# Substitutions in a minibinder against ChpT

A histidine on a helix marks one edge of this site, and it is a fitting landmark, since the target is the histidine phosphotransferase ChpT from Hyphobacterium sp. The binder is a helical miniprotein of 84 residues. All structures here are predicted, and every effect rests on a computed assessment of the interface rather than a measurement.

Target sequence: MTDTSPANMAPEQLAALLCARLCHDLVSPVSAMGMAFSVLDDEDADSMREDAIELVRENARQAEAKLAFARIAFGAAGSAPGMMETGELKSLAENYFSTLRPDLVWKVTEPGLEKTAARLLLNLCMAAGSAAARGGTVTVEASDDGAGGTRMRLIAEGPRAELKPDFEAALNGQEPEDGFNGRSIQPYYAGLIARSAGGRVTANQGEDRVEFVSLIVPKASLAA

Starting binder: GVTPDLVEAPLETFIQRVAAMAKKTGDPKYKKLFDMSMDLLDNPNSPDYLSNVADIKKAVGEVDDEVVAFRFREFEKVVDEYNS

The predicted pose of the binder on its target:
Amino acid sequence: MTDTSPANMAPEQLAALLCARLCHDLVSPVSAMGMAFSVLDDEDADSMREDAIELVRENARQAEAKLAFARIAFGAAGSAPGMMETGELKSLAENYFSTLRPDLVWKVTEPGLEKTAARLLLNLCMAAGSAAARGGTVTVEASDDGAGGTRMRLIAEGPRAELKPDFEAALNGQEPEDGFNGRSIQPYYAGLIARSAGGRVTANQGEDRVEFVSLIVPKASLAA
Amino acid sequence: GVTPDLVEAPLETFIQRVAAMAKKTGDPKYKKLFDMSMDLLDNPNSPDYLSNVADIKKAVGEVDDEVVAFRFREFEKVVDEYNS
């Protein structure tokens, strides 16, 4: 029997890698603004000044959207007990997807989700967005399962939408061939949230399509 | 070649403009450029990374958008700095 048990990552390693992921997500918009200021300081690039100003505006917006999203997806606020309004989650997801190439199709009809479920849903949004890196759509569904748990389904569709082996391994809690890094830590964290809530994330690769499915149980059942 | 996150940022900025031009114009040269550039982004550790950058440079020379050309040059400067 092969050993497929999830890796038992040390808390300090998880924290460092999640920080690395957050830094990675912010490097792009911050560096783009730096490039734009280099253009604005260069007299020989006057024809590019309007592009530079628009680049600053757009990348400041992207940084803001990514930070707001990460506060719930990775931050301490998402670990406290309570409910989140799904209208708030929709706004976070819409703003986050405005920084990505795939379009968001939001089909969550529940008015609220427990914070662990909300946190997992946003992490699955990140995963599905990564799967459709070249554009297309990400469709998001989440609902009460009728027994106090939460069922989630996300479908990434688009040209060359794929579940890369390192990403799939990390989602299942397995160390990728070259070890964990800032990119692979995100699917690992999604899987960890699901497992800690009594469930798991299942991902299925189709032709130009990746489906993510999760069921998590209510915290009251776990505590009892 | 392994490229650091700082090389990836200007590549993303370049790709963003290429994607916008492909959508706006429908010109297959921009779609080809987008696909080549996404392949580069997807394979940061390719031993062919620098030769793939050179191929993209040739494709940039075949399009006439000043912003595409400028953003590629900014990306190329960063590649040269981290791989020299």

That histidine is the target's H24. The site continues along a helical face through V27, S31 and M35 toward M48 and D51, and takes in loops bearing R101, R134 and R160. The binder meets it with helices 1, 2 and 4. Each step makes substitutions in the parent, meaning the best design so far, and is compared with it.

## Step 1: A9->R

The binder's A9, in helix 1, rests against the target's V27. Predicted binding after A9->R deteriorates sharply. The arginine still touches V27 but finds no polar partner, so this spot is probably too confined for a long, charged side chain. The parent stays.

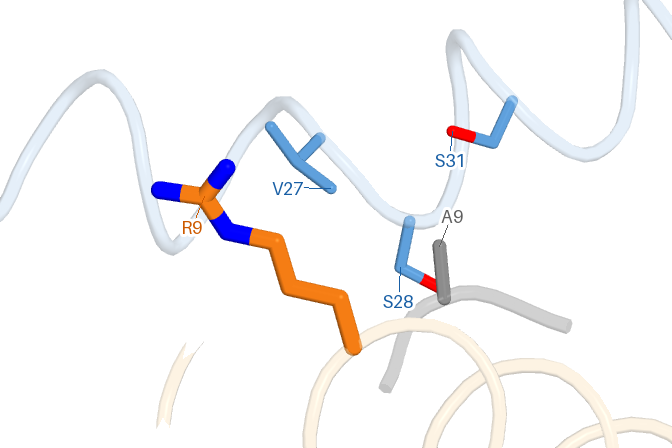
A9->R beside the target's V27, S28 and S31, with the old side chain gray, the new one orange and target residues blue. Each close-up shows one of several predicted models, with close polar atoms joined by dashes; a bond that most other predictions lack is treated as absent in the text.

## Step 2: A9->V + Q16->R

A9 again starts on the target's V27, while Q16, further along helix 1, only grazes the target's E58 and Q62. As modeled, the pair impairs binding and is dropped.

V9 trades V27 for the target's S28, S31 and A32. R16 hydrogen-bonds to the target's Q62 and T99 backbone, but comes close to its K66. Either the branched valine or the neighboring positive charges could be the cost.

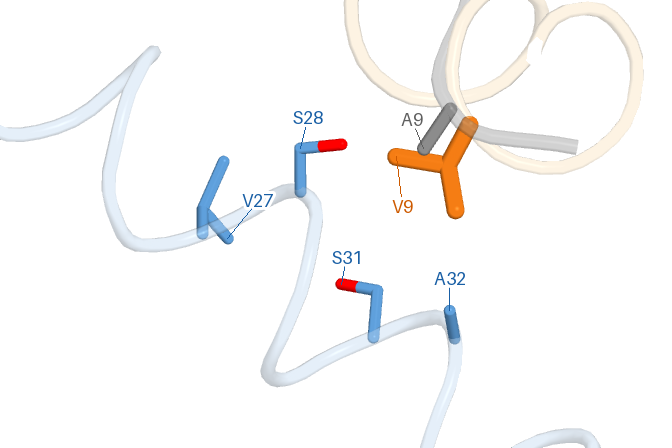
A9->V with the target's V27, S28, S31 and A32.

## Step 3: V67->E

The binder's V67, in helix 4, lies against the target's M48 and D51. The V67->E variant is predicted to lose affinity. It puts a carboxylate beside D51 and gives up the valine's packing. Repulsion likely outweighs the small contacts gained elsewhere, and the valine stays.

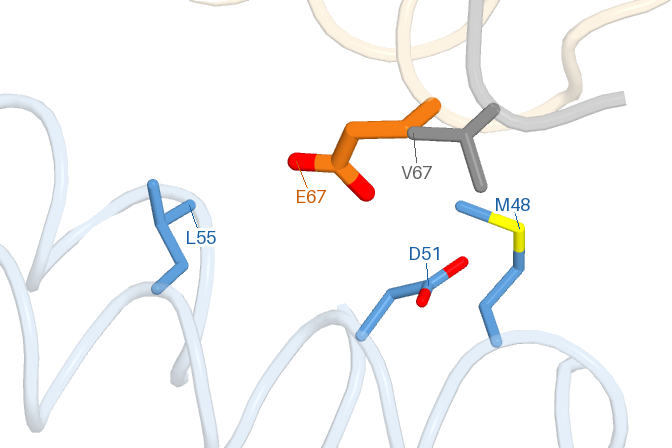
V67->E with the target's M48, D51 and L55.

## Step 4: E8->S + M38->I

The binder's E8 hydrogen-bonds to the target's H24 and forms a salt bridge with its R183. M38, in helix 2, nestles against the target's R101, A133 and R134. The prediction for this pair is much weaker binding.

S8 makes no lasting contact, I38 misses A133, and the binder's F34 and D42 lose the target's R134 and K164, respectively. Both shorter side chains seem to lack reach, though the blame cannot be divided. Neither is kept.

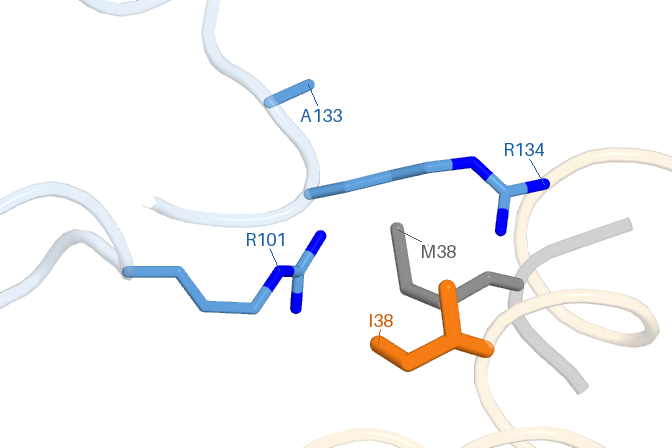
M38->I with the target's R101, A133 and R134.

## Step 5: D39->E + D42->W

Both helix 2 aspartates form salt bridges to the target, D39 with R134 and R160, and D42 with R134 and K164. Computed binding after these substitutions falls steeply, and the parent stands.

The variant cannot be placed reliably on the target, so there are no new contacts to read. Swapping an acid for a bulky indole plausibly upsets the charge pairing, but the longer glutamate may contribute too.

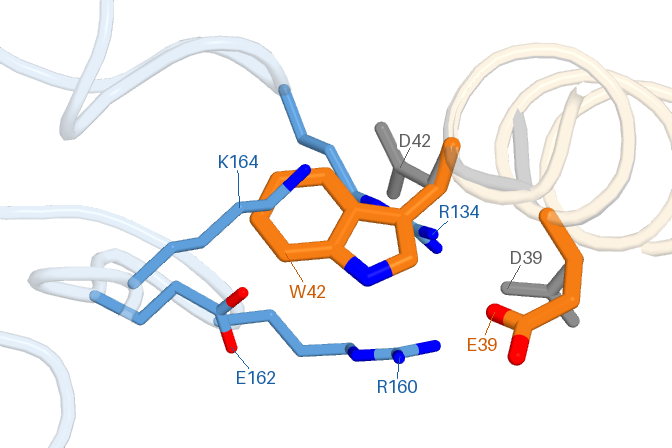
D39->E + D42->W laid onto the parent's pose, with the target's R134, R160, E162 and K164.

## Step 6: I15->Y

I15, in the binder's helix 1, just brushes the target's R101. In the model, I15->Y impairs binding severely and is discarded. The tyrosine makes no persistent target contact, and the binder's M38 slips off the target's A133. These changes hardly explain so large a loss, although the ring may disturb the binder's own packing.

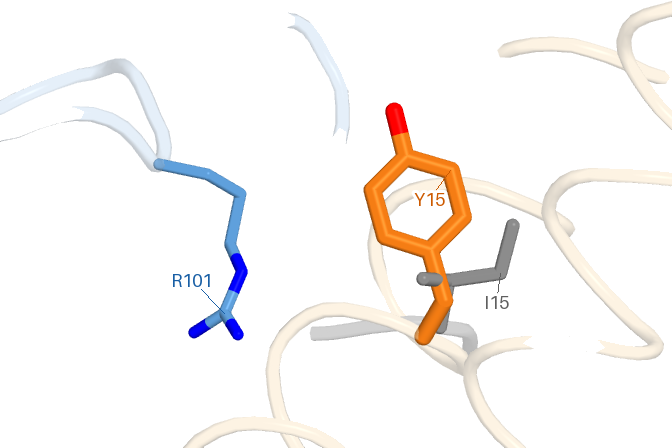
I15->Y near the target's R101.

## Step 7: P10->Y

The binder's P10, in helix 1, has no lasting contact with the target. The P10->Y variant is expected to gain affinity. Its ring settles against the target's S31 and M35, probably covering surface that proline cannot reach, and methionine is a good partner for an aromatic ring. This variant becomes the parent.

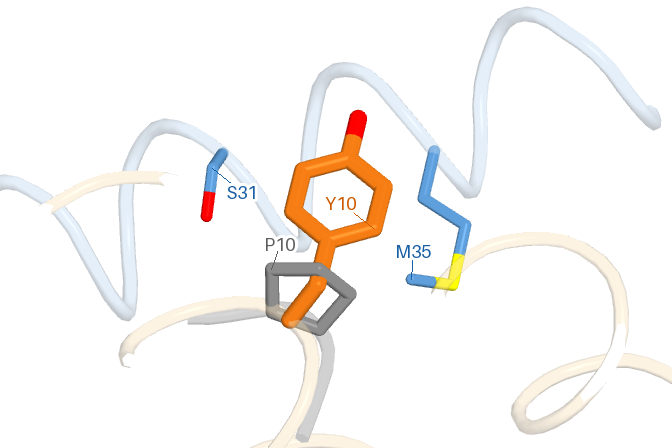
P10->Y with the target's S31 and M35.

## Step 8: D5->E + D80->N

The binder's D5 leans on the target's H24, while D80, in helix 4, has no regular partner on the target. The predicted effect on binding is about nil. E5 only skims the target's H24 and V27, and N80 stays unengaged, which suggests that neither aspartate is critical. The parent is retained.

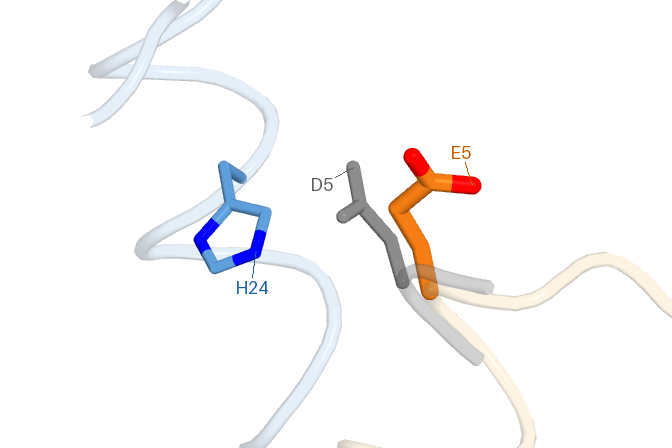
D5->E beside the target's H24.

## Step 9: G1->S + T13->I

G1, at the binder's N-terminus, holds no target contact, and T13, in helix 1, touches the target's M35. Predicted binding after this pair improves, and both substitutions are carried forward.

I13 spreads over the target's S31, A32 and M35, and the binder's Q16 gains a hydrogen bond to the target's N59. S1 stays out of the interface. Fuller nonpolar packing by isoleucine is the likelier cause, though it is not tested alone.

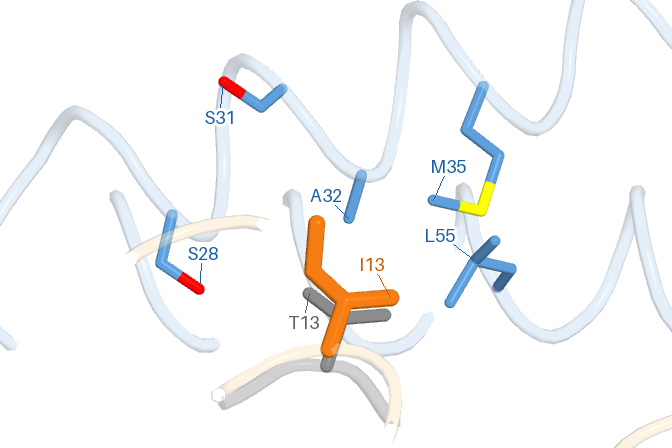
T13->I with the target's S28, S31, A32, M35 and L55.

## Step 10: A9->S + Y10->W

The binder's A9 now contacts the target's V27 and S28, and Y10 covers its S31 and M35. Modeled together, the substitutions appear to impair binding, so the parent stays.

S9 keeps alanine's contacts, but W10 holds only M35. The binder's I13 loses M35, and the links from Q16 and D42 to the target's N59 and K164 disappear. The larger ring may crowd its neighbors, though a penalty for the serine hydroxyl is also possible.

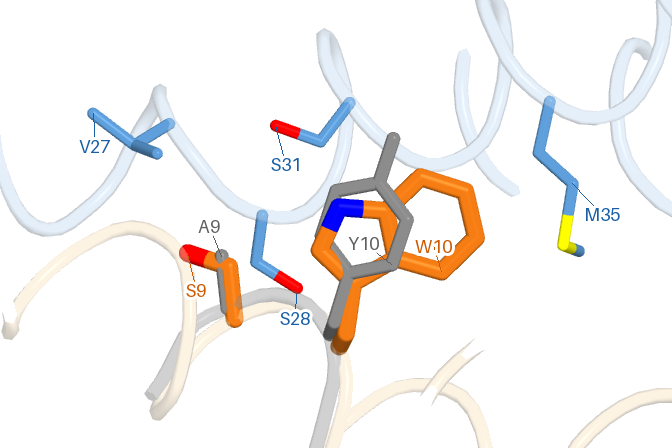
A9->S + Y10->W with the target's V27, S28, S31 and M35.

## Step 11: V68->A

V68, in the binder's helix 4, makes no sustained contact with the target. The V68->A variant is predicted to keep roughly the parent's affinity. Alanine makes none either, as fits a position outside the interface, and the change is not adopted.

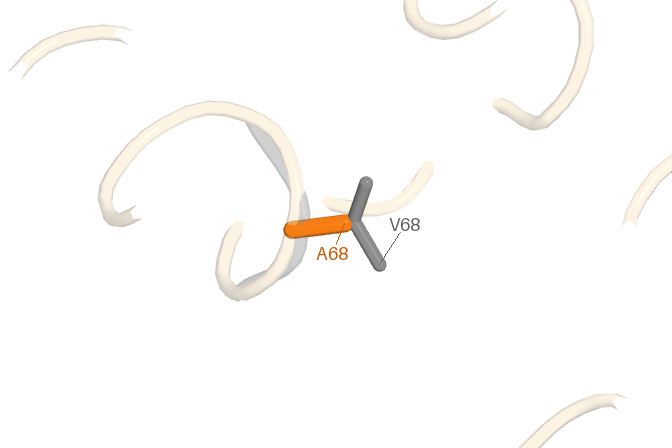
V68->A, with no target residue close enough to be drawn.

## Step 12: Y10->E

The binder's Y10 lies across the target's S31 and M35. The computed verdict on Y10->E is reduced binding. Glutamate hydrogen-bonds to S31 but leaves M35, and the binder's Q16 loses the target's N59. A polar contact apparently cannot replace the ring's packing, so tyrosine stays.

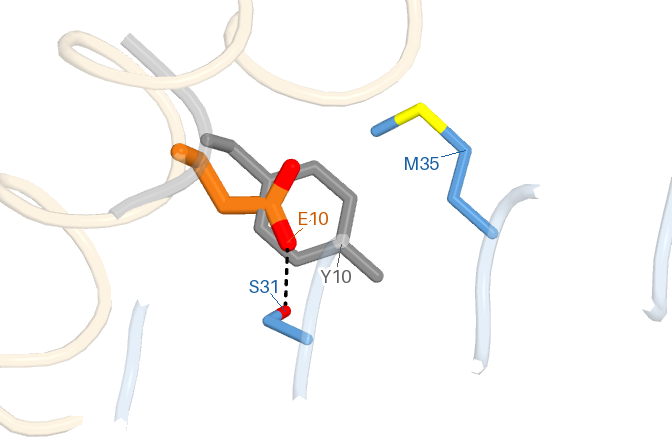
Y10->E with the target's S31 and M35.

## Step 13: E8->R + Q16->M

The binder's E8 engages the target's H24 and R183, and Q16 hydrogen-bonds to its N59. Predicted binding after this pair deteriorates greatly, and the variant is set aside.

The binder adopts a different pose, with R8 on the target's M35 and M16 against its E54, L55 and E58. Reversing the charge opposite R183 could well dislodge helix 1. Both variants lacking E8 fare badly, but each carries another substitution, so its role remains an inference.

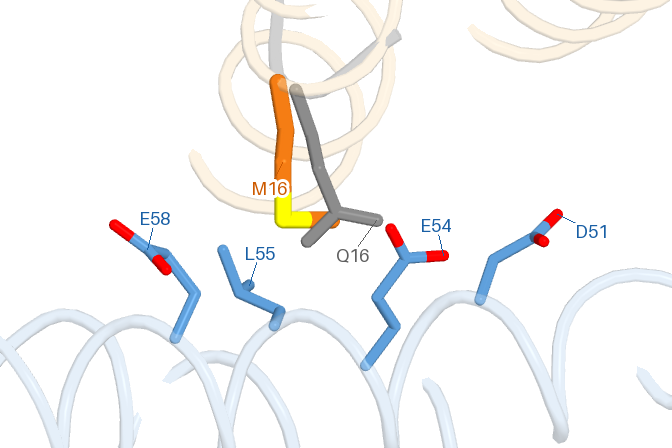
Q16->M with the parent laid onto the new pose, near the target's D51, E54, L55 and E58.

## Step 14: Y10->P + I13->T

This pair restores the starting residues where the binder's Y10 and I13 together cover the target's S31, A32 and M35. In the model, it weakens binding greatly.

P10 has no stable contact, and T13 scarcely reaches A32 and M35. The binder's A9, Q16 and E66 also lose contacts with the target's V27, N59 and S47, respectively. Packing around M35 seems to steady the wider interface, and the parent stands.

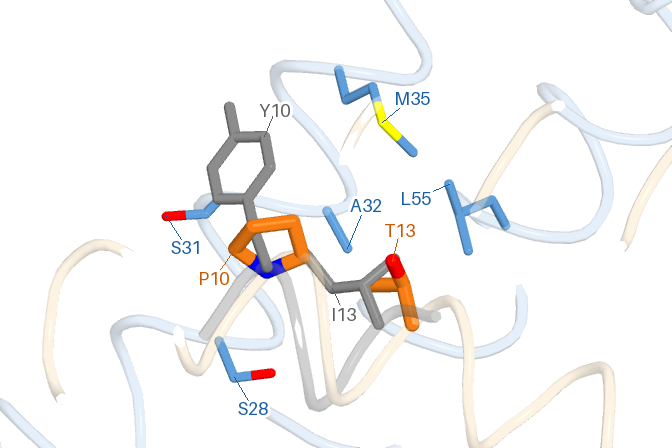
Y10->P + I13->T with the target's S28, S31, A32, M35 and L55.

## Step 15: A19->Y + V67->P

The binder's A19, in helix 1, is at the fringe of the target's R101, and V67 sits against its D51. This variant is expected to gain affinity, and it becomes the parent.

Y19 lies along R101 and hydrogen-bonds to its backbone, while P67 keeps the D51 contact without adding charge. The binder's Q16 switches from the target's N59 to Q62, and the links from D42 and E66 to the target's K164 and S47 lapse. Tyrosine's new contacts are the more obvious explanation, but proline's share is unknown.

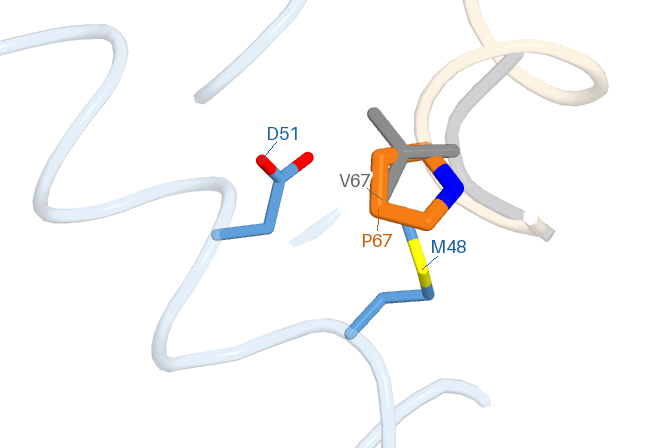
V67->P with the target's M48 and D51.

## Step 16: E66->A + F70->L

In helix 4, the binder's E66 touches the target's M48, and F70 spans its M35, V39 and M48. The prediction is for essentially unchanged binding, and the parent is kept.

A66 nearly lets go of M48, L70 retains V39 and M48, and the binder's D42 regains the target's K164. A smaller hydrophobic side chain seems adequate at position 70, at least in this pairing.

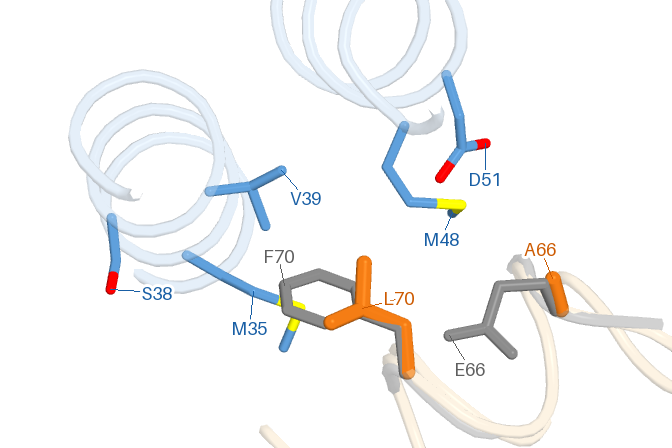
E66->A + F70->L with the target's M35, S38, V39, M48 and D51.

## Step 17: R17->N + E74->M

The binder's R17, in helix 1, only brushes the target's D51, and E74, in helix 4, rests on its M35. Modeled binding after this pair remains comparable, so neither is adopted.

N17 has no lasting contact, and M74 rests on M35 as glutamate does, suggesting that charge matters little there. Hydrogen bonds appear from the binder's Q16 and E66 to the target's T99 backbone and S47, without evident benefit.

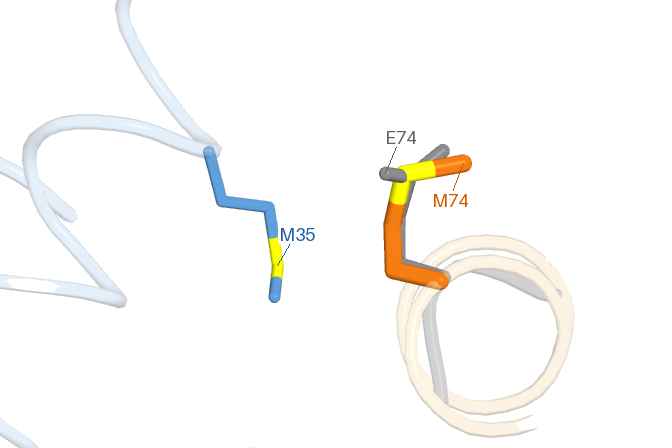
E74->M beside the target's M35.

## The resulting design

The best design comes from step 15 and carries G1->S + P10->Y + T13->I + A19->Y + V67->P. It is predicted to bind far better than the starting design, and its interface is modeled with confidence.

Final binder: SVTPDLVEAYLEIFIQRVYAMAKKTGDPKYKKLFDMSMDLLDNPNSPDYLSNVADIKKAVGEVDDEPVAFRFREFEKVVDEYNS

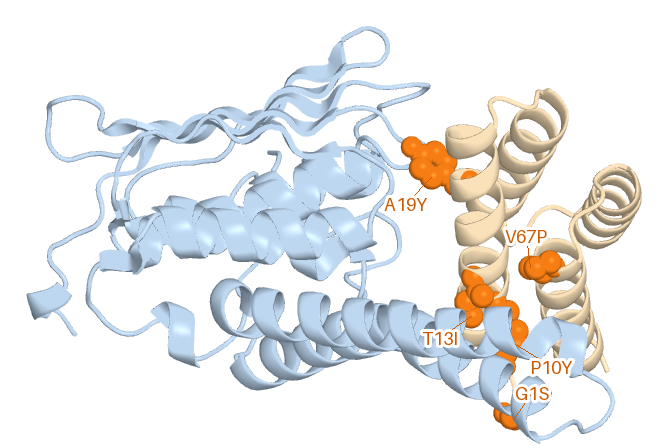
The final complex, with the target pale blue, the binder pale orange and side chains that differ from the start as orange spheres.

## What this target wants from a binder

The predictions favor snug packing over the target's S31, A32 and M35, supplied by tyrosine at binder position 10 and isoleucine at 13. At position 10, proline and glutamate do less well, as does a variant with tryptophan. Position 9 appears to suit alanine, since every variant with something larger against the target's V27 falls behind.

Around the target's R101 and R134, the favored design offers the binder's Y19, F34 and M38 for packing, with tyrosine also reaching the R101 backbone. Acids face the target's arginines: the binder's E8 meets R183 and H24, E12 meets R101, D39 meets R134 and R160, and D42 meets R134. Of opposite polarity, the binder's K23 and R71 pair with the target's D103 and D51. These assignments rest on modeled contacts or paired substitutions.

Helix 4 appears more forgiving, with phenylalanine or leucine at position 70 against the target's V39 and M48, and an uncharged residue at 67. The predictions argue against arginine at binder position 9, tyrosine at 15 and an acid at 67, and suggest caution in replacing E8, M38, D39 or D42.